Reshaping a nanobody against a SOUL heme-binding protein

The target is a SOUL heme-binding protein from Chlorobiaceae, or possibly one domain of it: MSGFLLAGCSVVGKRSADEPSFTLQKKDGVFEVRHYGRTVYAETVVDGAYAKTSGVAFSRLAGYIFGKNRAKQKIPMTAPVLQEPVSLKIPMTAPVLQEKKGDGWLMSFVMPDGSRLETLPEPLDPAVKLREAEGRSVAVIGYAGLHSEKNIRKYAGLLKEWIGKKGYRAISEPRAASYDPPWTIPFLRRNEVQIDVE

Our starting binder is a nanobody of 116 residues: EVQLVESGGGLVQAGGSLRLSCAASGSISNFVILGWYRQAPGKQRVVVASIFSDDYTKYSNSVKGRFTISRDNAKNTVYLQMNSLKPEDTAVYYCWLLSPSGWQYWGQGTQVTVSS

Structure prediction before any mutation:
């Protein structure tokens, strides 16, 4: 009996993660241009096909945010106290970003607003890197439904065409953004393809 | 499509031991994190112990040295061995799984009560 209630709750697309702040610059139906401020990403690249690499990448990044990390500390010069490294749990945010990179795929988690390289804990896994990005304008196309390489390619094409028609210039490769966990009803899922523009 | 069922909870005297089991209805051979959380009355659910797919383990400070998380993939089961139990360990204990596709699965919980 509880299982049916839990199953019913699991089909509702309730958003549970924080999203990065932005300023909306343009909206045209499913298309937007947003300005994101300084942002830190935790990222990993896995060589291979999309379907084969996404689980490995997710596992590495989830490991980082759930405690496979080491807090940065300054030891006072006058204190003889031995301090042990502390691992930290980082809030999971939306979206999860994916981008084709050479012979593989880059996956990125967006760190919470206000995060900085110098204050975030160091990854224990050397395959996880932290990267800070400055303020940038981002063109976006939104869609619902299945998160697949075919759909990513389709919507990247539509977005590139729209960017050109509106007089923007693409300055990055497309990246997919997935905002909802996979247990969200497909009709309620929020997916995007994003391209940096100027 | 993984269901998690906890067992092994109950009443135990302080200083005693208890072993919780979490049986999965599907395979757990492909997971990111398996974990145990607990929720004391009137408190938030908090992590107790985690085991990652590469067998790296992490414990909350309050249980480190007393609790041990482990898994048996052949039986699709994760365990929490709880030694040197204290009254403050009294809580409902929940099993949790994070899959590589980002699915989270929770058990219904098992009550652990530690009497002085």
């Amino acid at each position: 009996m509880s299982g049916f209630l839990l199953a019913g709750c699991s089909v509702v697309g309730k958003r549970s993660a924080d999203e990065p702040s932005f300023t909306l610059q343009k909206k045209d139906g499913v298309f937007e241009v947003r300005h994101y401020g300084r942002t830190v990403y935790a990222e990993t690249v896995v060589d291979g096909a999309y379907a084969k690499t996404s689980g490995v990448a997710f596992s590495r990044l989830a490991g980082y945010i759930f405690g496979k990390n080491r807090a940065k500390q300054k030891i006072p010069m006058t204190a003889p106290v031995l301090q042990e490294p502390v691992s930290l749990k980082i809030p999971m945010t939306a979206p999860v970003l994916q981008e084709k990179k050479g012979d593989g795929w880059l996956m990125s988690f967006v760190m919470p607003d206000g995060s900085r390289l110098e204050t975030l804990p160091e990854p224990l896994d050397p395959a996880v890197k932290l990267r800070e990005a400055e303020g940038r304008s981002v063109a976006v196309i939104g869609y619902a439904g299945l998160h697949s390489e075919k759909n990513i390619r389709k919507y990247a094409g539509l977005l590139k065409e729209w960017i050109g028609k509106k007089g923007y210039r693409a300055i990055s490769e497309p990246r997919a953004a997935s905002y909802d966990p996979p247990w969200t009803i497909p009709f309620l899922r929020r997916n995007e393809v994003q391209i940096d523009v100027e | 499509e993984v269901q998690l069922v906890e067992s092994g909870g109950g009443l135990v005297q302080a200083g005693g031991s208890l072993r919780l089991s979490c049986a999965a209805s599907g395979s757990i051979s492909n997971f990111v994190i398996l974990g145990w959380y607990r929720q004391a009355p009137g408190k938030q659910r908090v992590v107790v112990a985690s085991i990652f797919s590469d067998d790296y383990t992490k414990y909350s400070n309050s249980v480190k040295g007393r609790f041990t998380i482990s898994r048996d993939n052949a039986k699709n089961t994760v365990y929490l061995q709880m030694n040197s139990l204290k009254p403050e360990d009294t809580a409902v204990y929940y099993c949790w799984l994070l899959s590589p596709s980002g699915w989270q699965y929770w058990g219904q919980g098992t009550q652990v009560t530690v009497s002085s």

The site combines a helical stretch of the target, including G55, F58, S59, G63 and F66, with loops carrying G67, K68, S87, M92, L124, P182 and W183. The nanobody's CDR1 meets the helix, CDR2 lies around the target's F66 and K68, and CDR3 reaches from the helix to W183. Numbering runs sequentially along each chain, with no antibody scheme, and mutations are always in the binder. Every structure and effect on binding here is a model's prediction, presumably a reasonable guess, but not a measurement.

We begin with I33L, W96M and W103Y. The binder's I33 and W96 both rest against the target's F66, and W103 against its P182 and W183. Affinity is expected to stay about the same, so we keep the starting design. The binder shifts: L33 still meets F66, M96 only grazes it, and Y103 retains W183 alone. Contacts with the target's G55, F58 and S87 also go, and the structure does not explain why these losses cost so little.

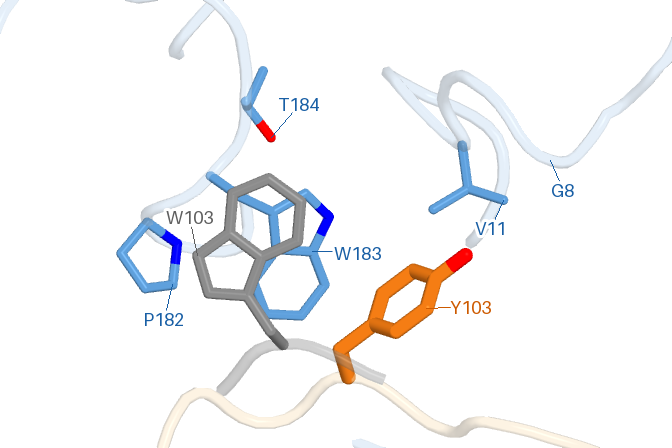
W103Y near the target's P182 and W183, with the old side chain gray, the new one orange and target residues blue. Here and below, any dashes link polar atoms that lie close in one sampled model; the text counts only contacts that most of the models share.

Round two combines D54Y, K58N and W96M. In the binder, D54 forms a salt bridge with the target's K68, K58 touches its G67 and hydrogen-bonds to its S87, and W96 meets its F66. The combination is expected to reduce affinity sharply, and we discard it. The model can no longer place the binder reliably. Losing the charge pair may matter, but three mutations share the blame.

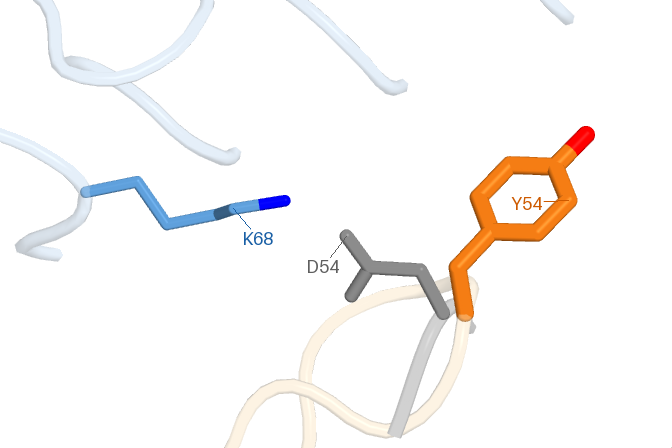
D54Y, overlaid on the earlier pose, beside the target's K68.

Next is G102N alone, at a CDR3 glycine that only brushes the target's F58, P182 and W183. This is expected to reduce affinity, and the glycine stays. No dependable pose emerges. Perhaps the loop, with its present neighbours, has trouble accommodating asparagine.

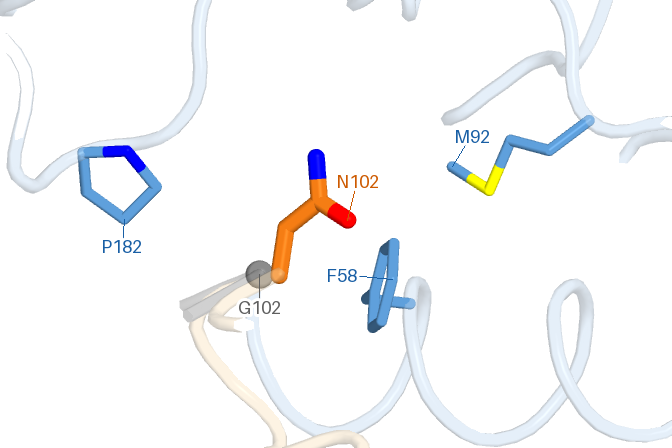
G102N with the target's F58, M92 and P182.

Round four tries Y56W, enlarging a ring that lies against the target's K68 and L124. We expect little change in affinity, and tyrosine remains. The pose shifts, with tryptophan keeping both partners and also reaching the target's G67. Either flat ring can plausibly cover the hydrocarbon parts of lysine and leucine.

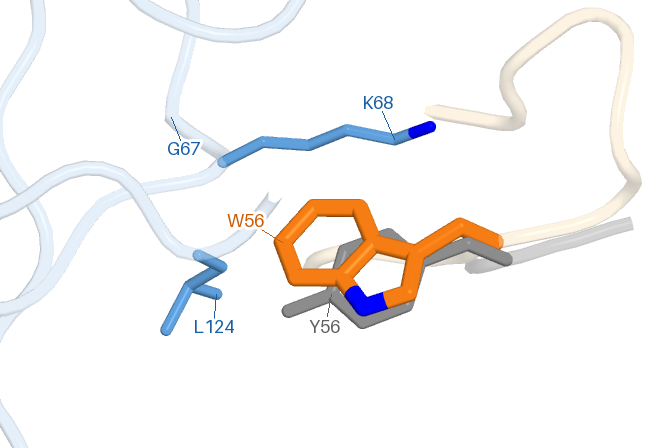
Y56W with the target's G67, K68 and L124.

Now take S53D, G102A and W103Q. The binder's S53 has no steady partner, G102 skims the target's F58, P182 and W183, and W103 leans on the last two. Expected affinity is essentially unchanged, so none is kept. In a shifted pose, D53 grazes the target's S59, A102 settles against its F58, and Q103 holds on to its W183. A large ring at binder position 103 seems dispensable.

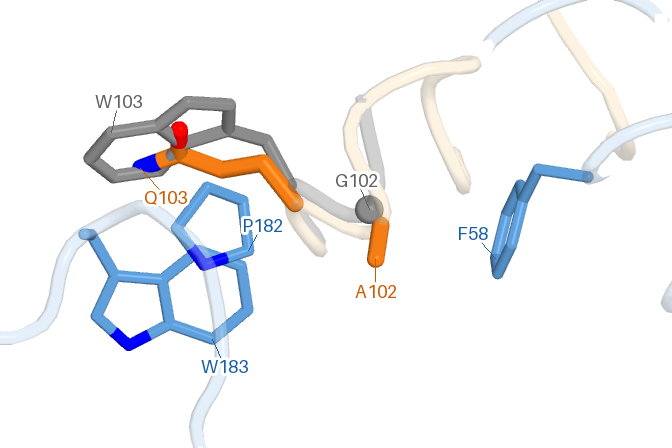
G102A and W103Q near the target's F58, P182 and W183, with the old binder overlaid on the new pose.

In round six, F52K replaces a CDR2 phenylalanine that sits against the target's G63, F66 and K68. This one mutation is expected to reduce affinity greatly and is rejected. The binding arrangement becomes uncertain. Glycine leaves the helix surface open to a flat ring, and lysine probably covers it poorly while bringing a charge to a largely nonpolar patch.

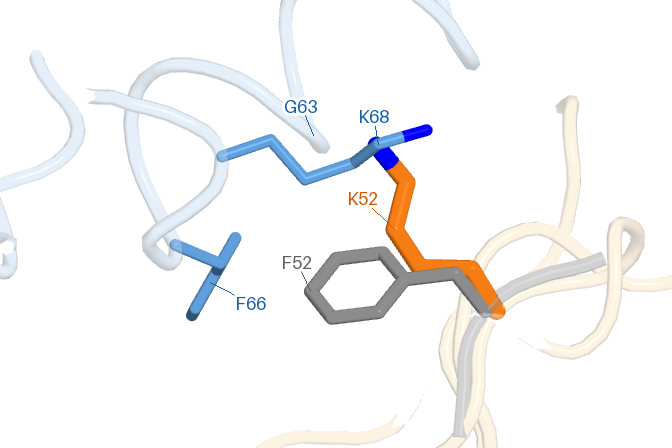
F52K, overlaid on the earlier pose, with the target's G63, F66 and K68.

Round seven pairs F52E, at that same patch, with I33L, whose isoleucine contacts the target's F66. Again the pair is expected to reduce affinity severely, and we drop it. There is no trustworthy pose to inspect. Since I33L was tolerated in the first combination, suspicion falls on the glutamate, despite the target's positive K68 nearby.

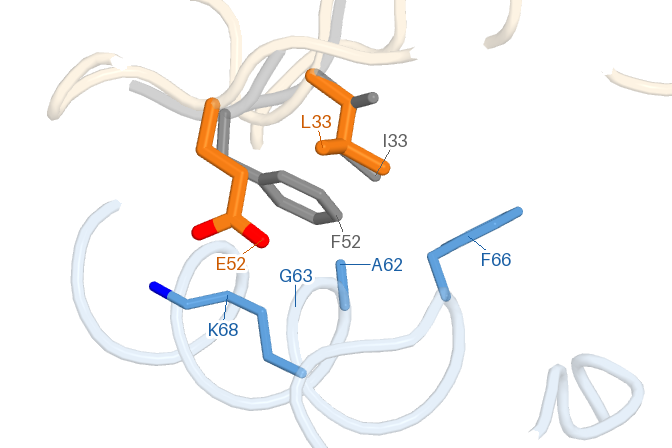
F52E and I33L, overlaid on the earlier pose, with the target's A62, G63, F66 and K68.

Then comes K58L by itself. This binder lysine lies on the target's G67 and hydrogen-bonds to its S87. The mutation is expected to enhance affinity, and this becomes the best design so far. Leucine keeps the G67 contact and gives up the hydrogen bond. An exposed hydrogen bond competes with water and may be worth little, while leucine can cover the loop without adding positive charge near the target's K68.

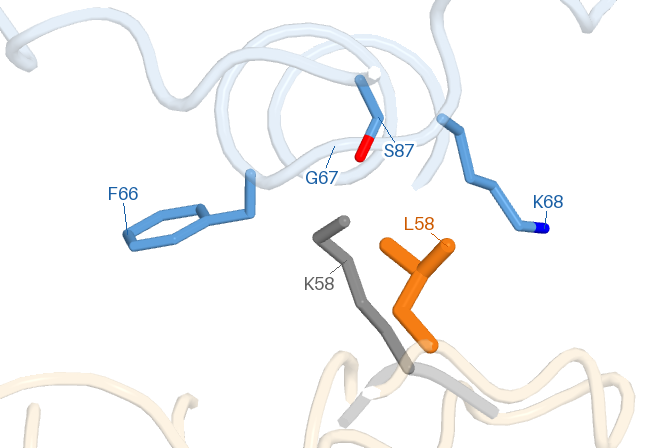
K58L with the target's F66, G67, K68 and S87.

On that background, round nine makes P100Q, G102N and W103Q. The binder's P100 touches the target's G55, G102 brushes its F58 and W183, and W103 rests on that W183. Together they are expected to enhance affinity, and all three are carried forward. Q100 and Q103 keep those partners, while N102 now fits against the target's F58 and M92. Recall that G102N alone was unfavorable. Changing its neighbours, including a rigid proline, may let the loop accommodate it, though no single mutation can claim the gain.

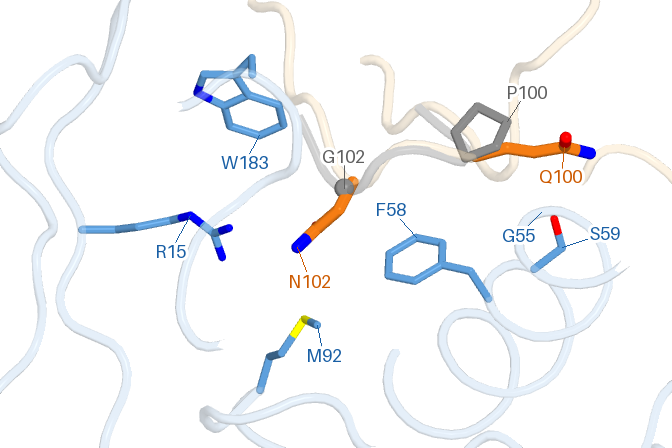
G102N and P100Q with the target's G55, F58, S59, M92 and W183.

Round ten is Y56L, at the tyrosine covering the target's K68 and L124. It is expected to reduce affinity substantially, so tyrosine stays. The model finds no convincing placement. Given that tryptophan was tolerated, being hydrophobic seems insufficient here, and the breadth of an aromatic ring probably matters.

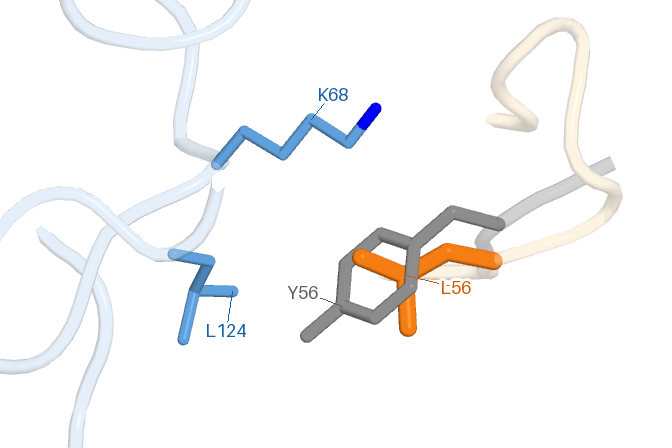
Y56L with the target's K68 and L124.

Next we have F52D with S101Y. The phenylalanine contacts the target's G63, F66 and K68, while the serine only skims its P182 and W183. We expect this pair to reduce affinity steeply and set it aside. The pose is unresolved. A charge at binder position 52 fits the earlier pattern, but the tyrosine's effect cannot be separated out.

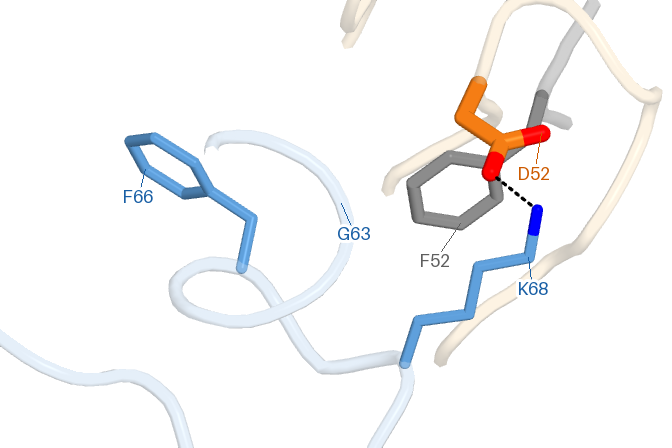
F52D with the target's G63, F66 and K68.

Round twelve brings Y56G and L58R, changing the binder's contacts with the target's K68 and L124, and with its G67, respectively. Both are discarded, as the pair is expected to reduce affinity by a wide margin. No reliable complex is predicted. Removing the ring and restoring a positive charge could each contribute.

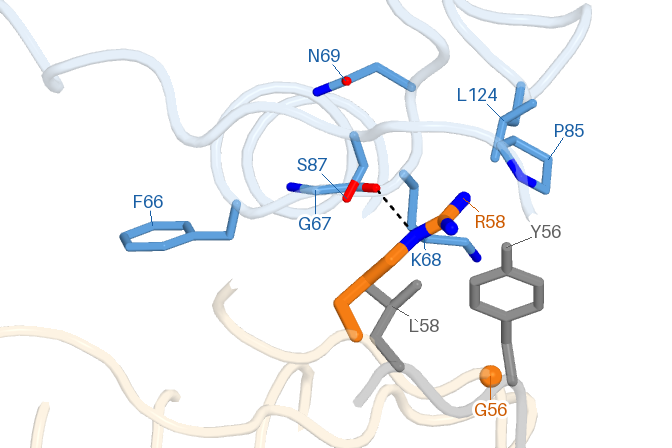
L58R and Y56G with the target's G67, K68, S87 and L124.

Round thirteen changes two CDR3 serines, S99N and S101M. The first is only just in reach of the target's F58, the second of its P182 and W183. The pair is expected to enhance affinity, giving a new best design so far. N99 remains peripheral, but M101 lies against the target's P182, a natural partner for a flexible nonpolar chain. The binder's Q100 also gains a hydrogen bond to the target's S59, while its V32 loses the target's F58. The benefit may come from the new packing, a resettled loop, or both.

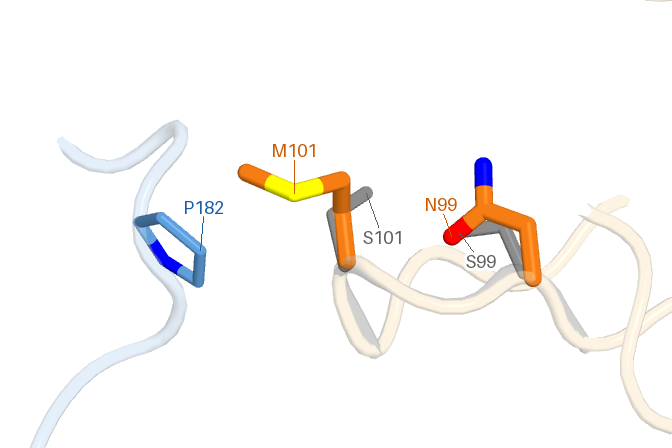
S101M and S99N with the target's P182.

From there we try Q100H and Q103F. The binder's Q100 touches the target's G55 and hydrogen-bonds to its S59, and Q103 meets its W183. This is expected to reduce affinity markedly, so both glutamines stay. H100 keeps G55 but lacks the hydrogen bond, while F103 reaches both P182 and W183 on the target. The lost bond may contribute, but the contacts hardly explain so large a drop.

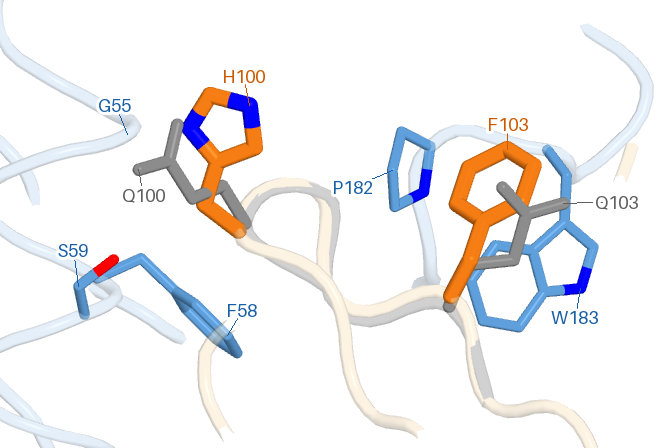
Q100H and Q103F with the target's G55, S59, P182 and W183.

Round fifteen combines F52K, at the ring on the target's G63, F66 and K68, with N102M, at the asparagine against its F58 and M92. The variant is expected to reduce affinity heavily and is not kept. Its placement is unclear. F52K was already very costly alone, so we learn little about methionine.

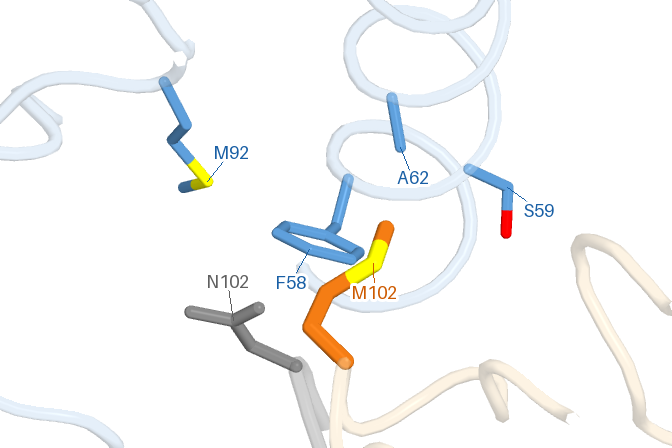
N102M, overlaid on the earlier pose, with the target's F58, S59, A62 and M92.

Now consider Y56I, L58F and L98H. The binder's Y56 covers the target's K68 and L124, L58 its G67, and L98 its F58 and F66. We expect the trio to reduce affinity strongly, and it is dropped. The model settles on no clear pose. Losing the tyrosine ring could suffice, and a polar histidine may also suit the two phenylalanines poorly.

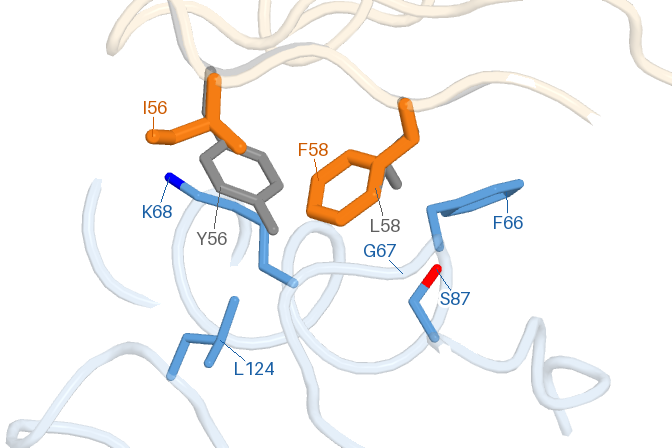
L58F and Y56I, overlaid on the earlier pose, with the target's G67, K68 and L124.

Round seventeen makes V32N, Y56I and L98V. The valine touches the target's S59, the tyrosine its K68 and L124, and the leucine its F58 and F66. These too are expected to reduce affinity greatly, and we keep none. Again the pose is uncertain. With Y56I present in both this round and the previous one, neither isolates what binder position 98 needs.

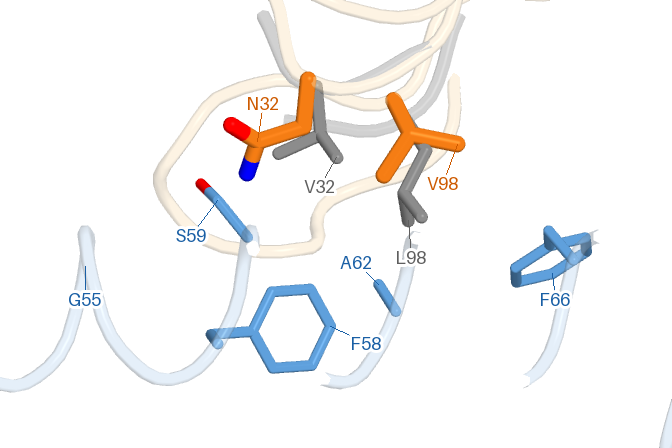
V32N and L98V, overlaid on the earlier pose, with the target's F58, S59 and F66.

In round eighteen, L58G removes the side chain lying on the target's G67. That is expected to reduce affinity, so leucine stays. Glycine makes no steady contact with the target, suggesting that leucine provides useful packing beyond simply removing the original charge.

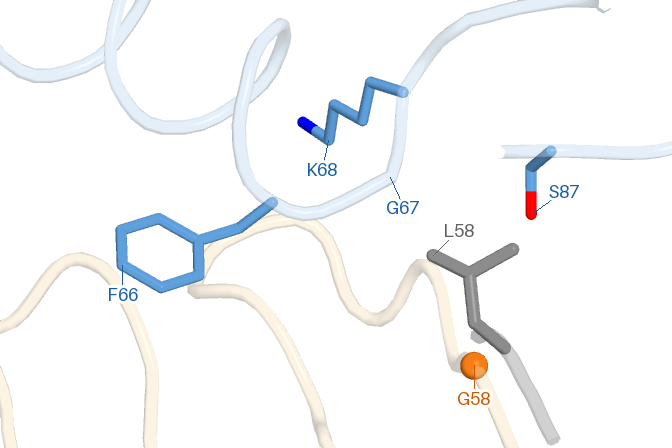
L58G with the target's F66, G67, K68 and S87.

The best design overall comes from round thirteen and carries K58L, S99N, P100Q, S101M, G102N and W103Q. Its interface is confidently modelled, and it is expected to have much higher affinity than the start. Its sequence is: EVQLVESGGGLVQAGGSLRLSCAASGSISNFVILGWYRQAPGKQRVVVASIFSDDYTLYSNSVKGRFTISRDNAKNTVYLQMNSLKPEDTAVYYCWLLNQMNQQYWGQGTQVTVSS

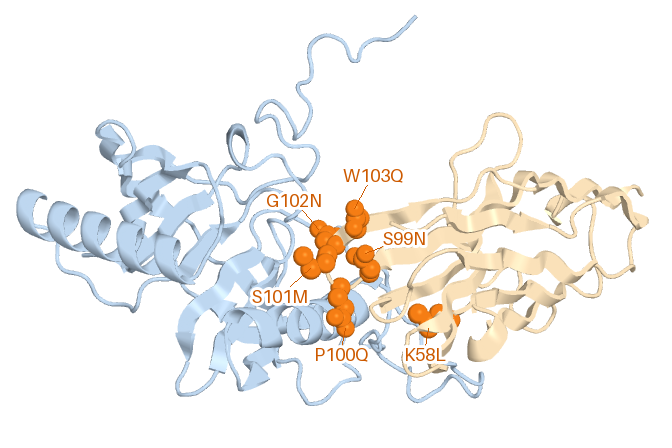
The final complex, with the target pale blue, the binder pale orange and side chains that differ from the start as orange spheres.

So what does this target want? The predictions favor aromatic rings in the binder's CDR2: F52 over the target's G63, F66 and K68, and tyrosine or tryptophan at 56 against its K68 and L124. They favor leucine at binder position 58, covering the target's G67. The design also retains D54, paired with the target's K68, and nonpolar I33, W96 and L98 around its F66, though none of these was changed alone.

In CDR3, the predictions favor a combination: Q100 hydrogen-bonding to the target's S59, M101 on its P182, N102 against its F58 and M92, and Q103 on its W183. They argue against a charge at binder position 52, a nonaromatic side chain at 56, and glycine at 58. They also caution against judging a CDR3 mutation apart from its neighbours, or assuming that an extra contact means higher predicted affinity.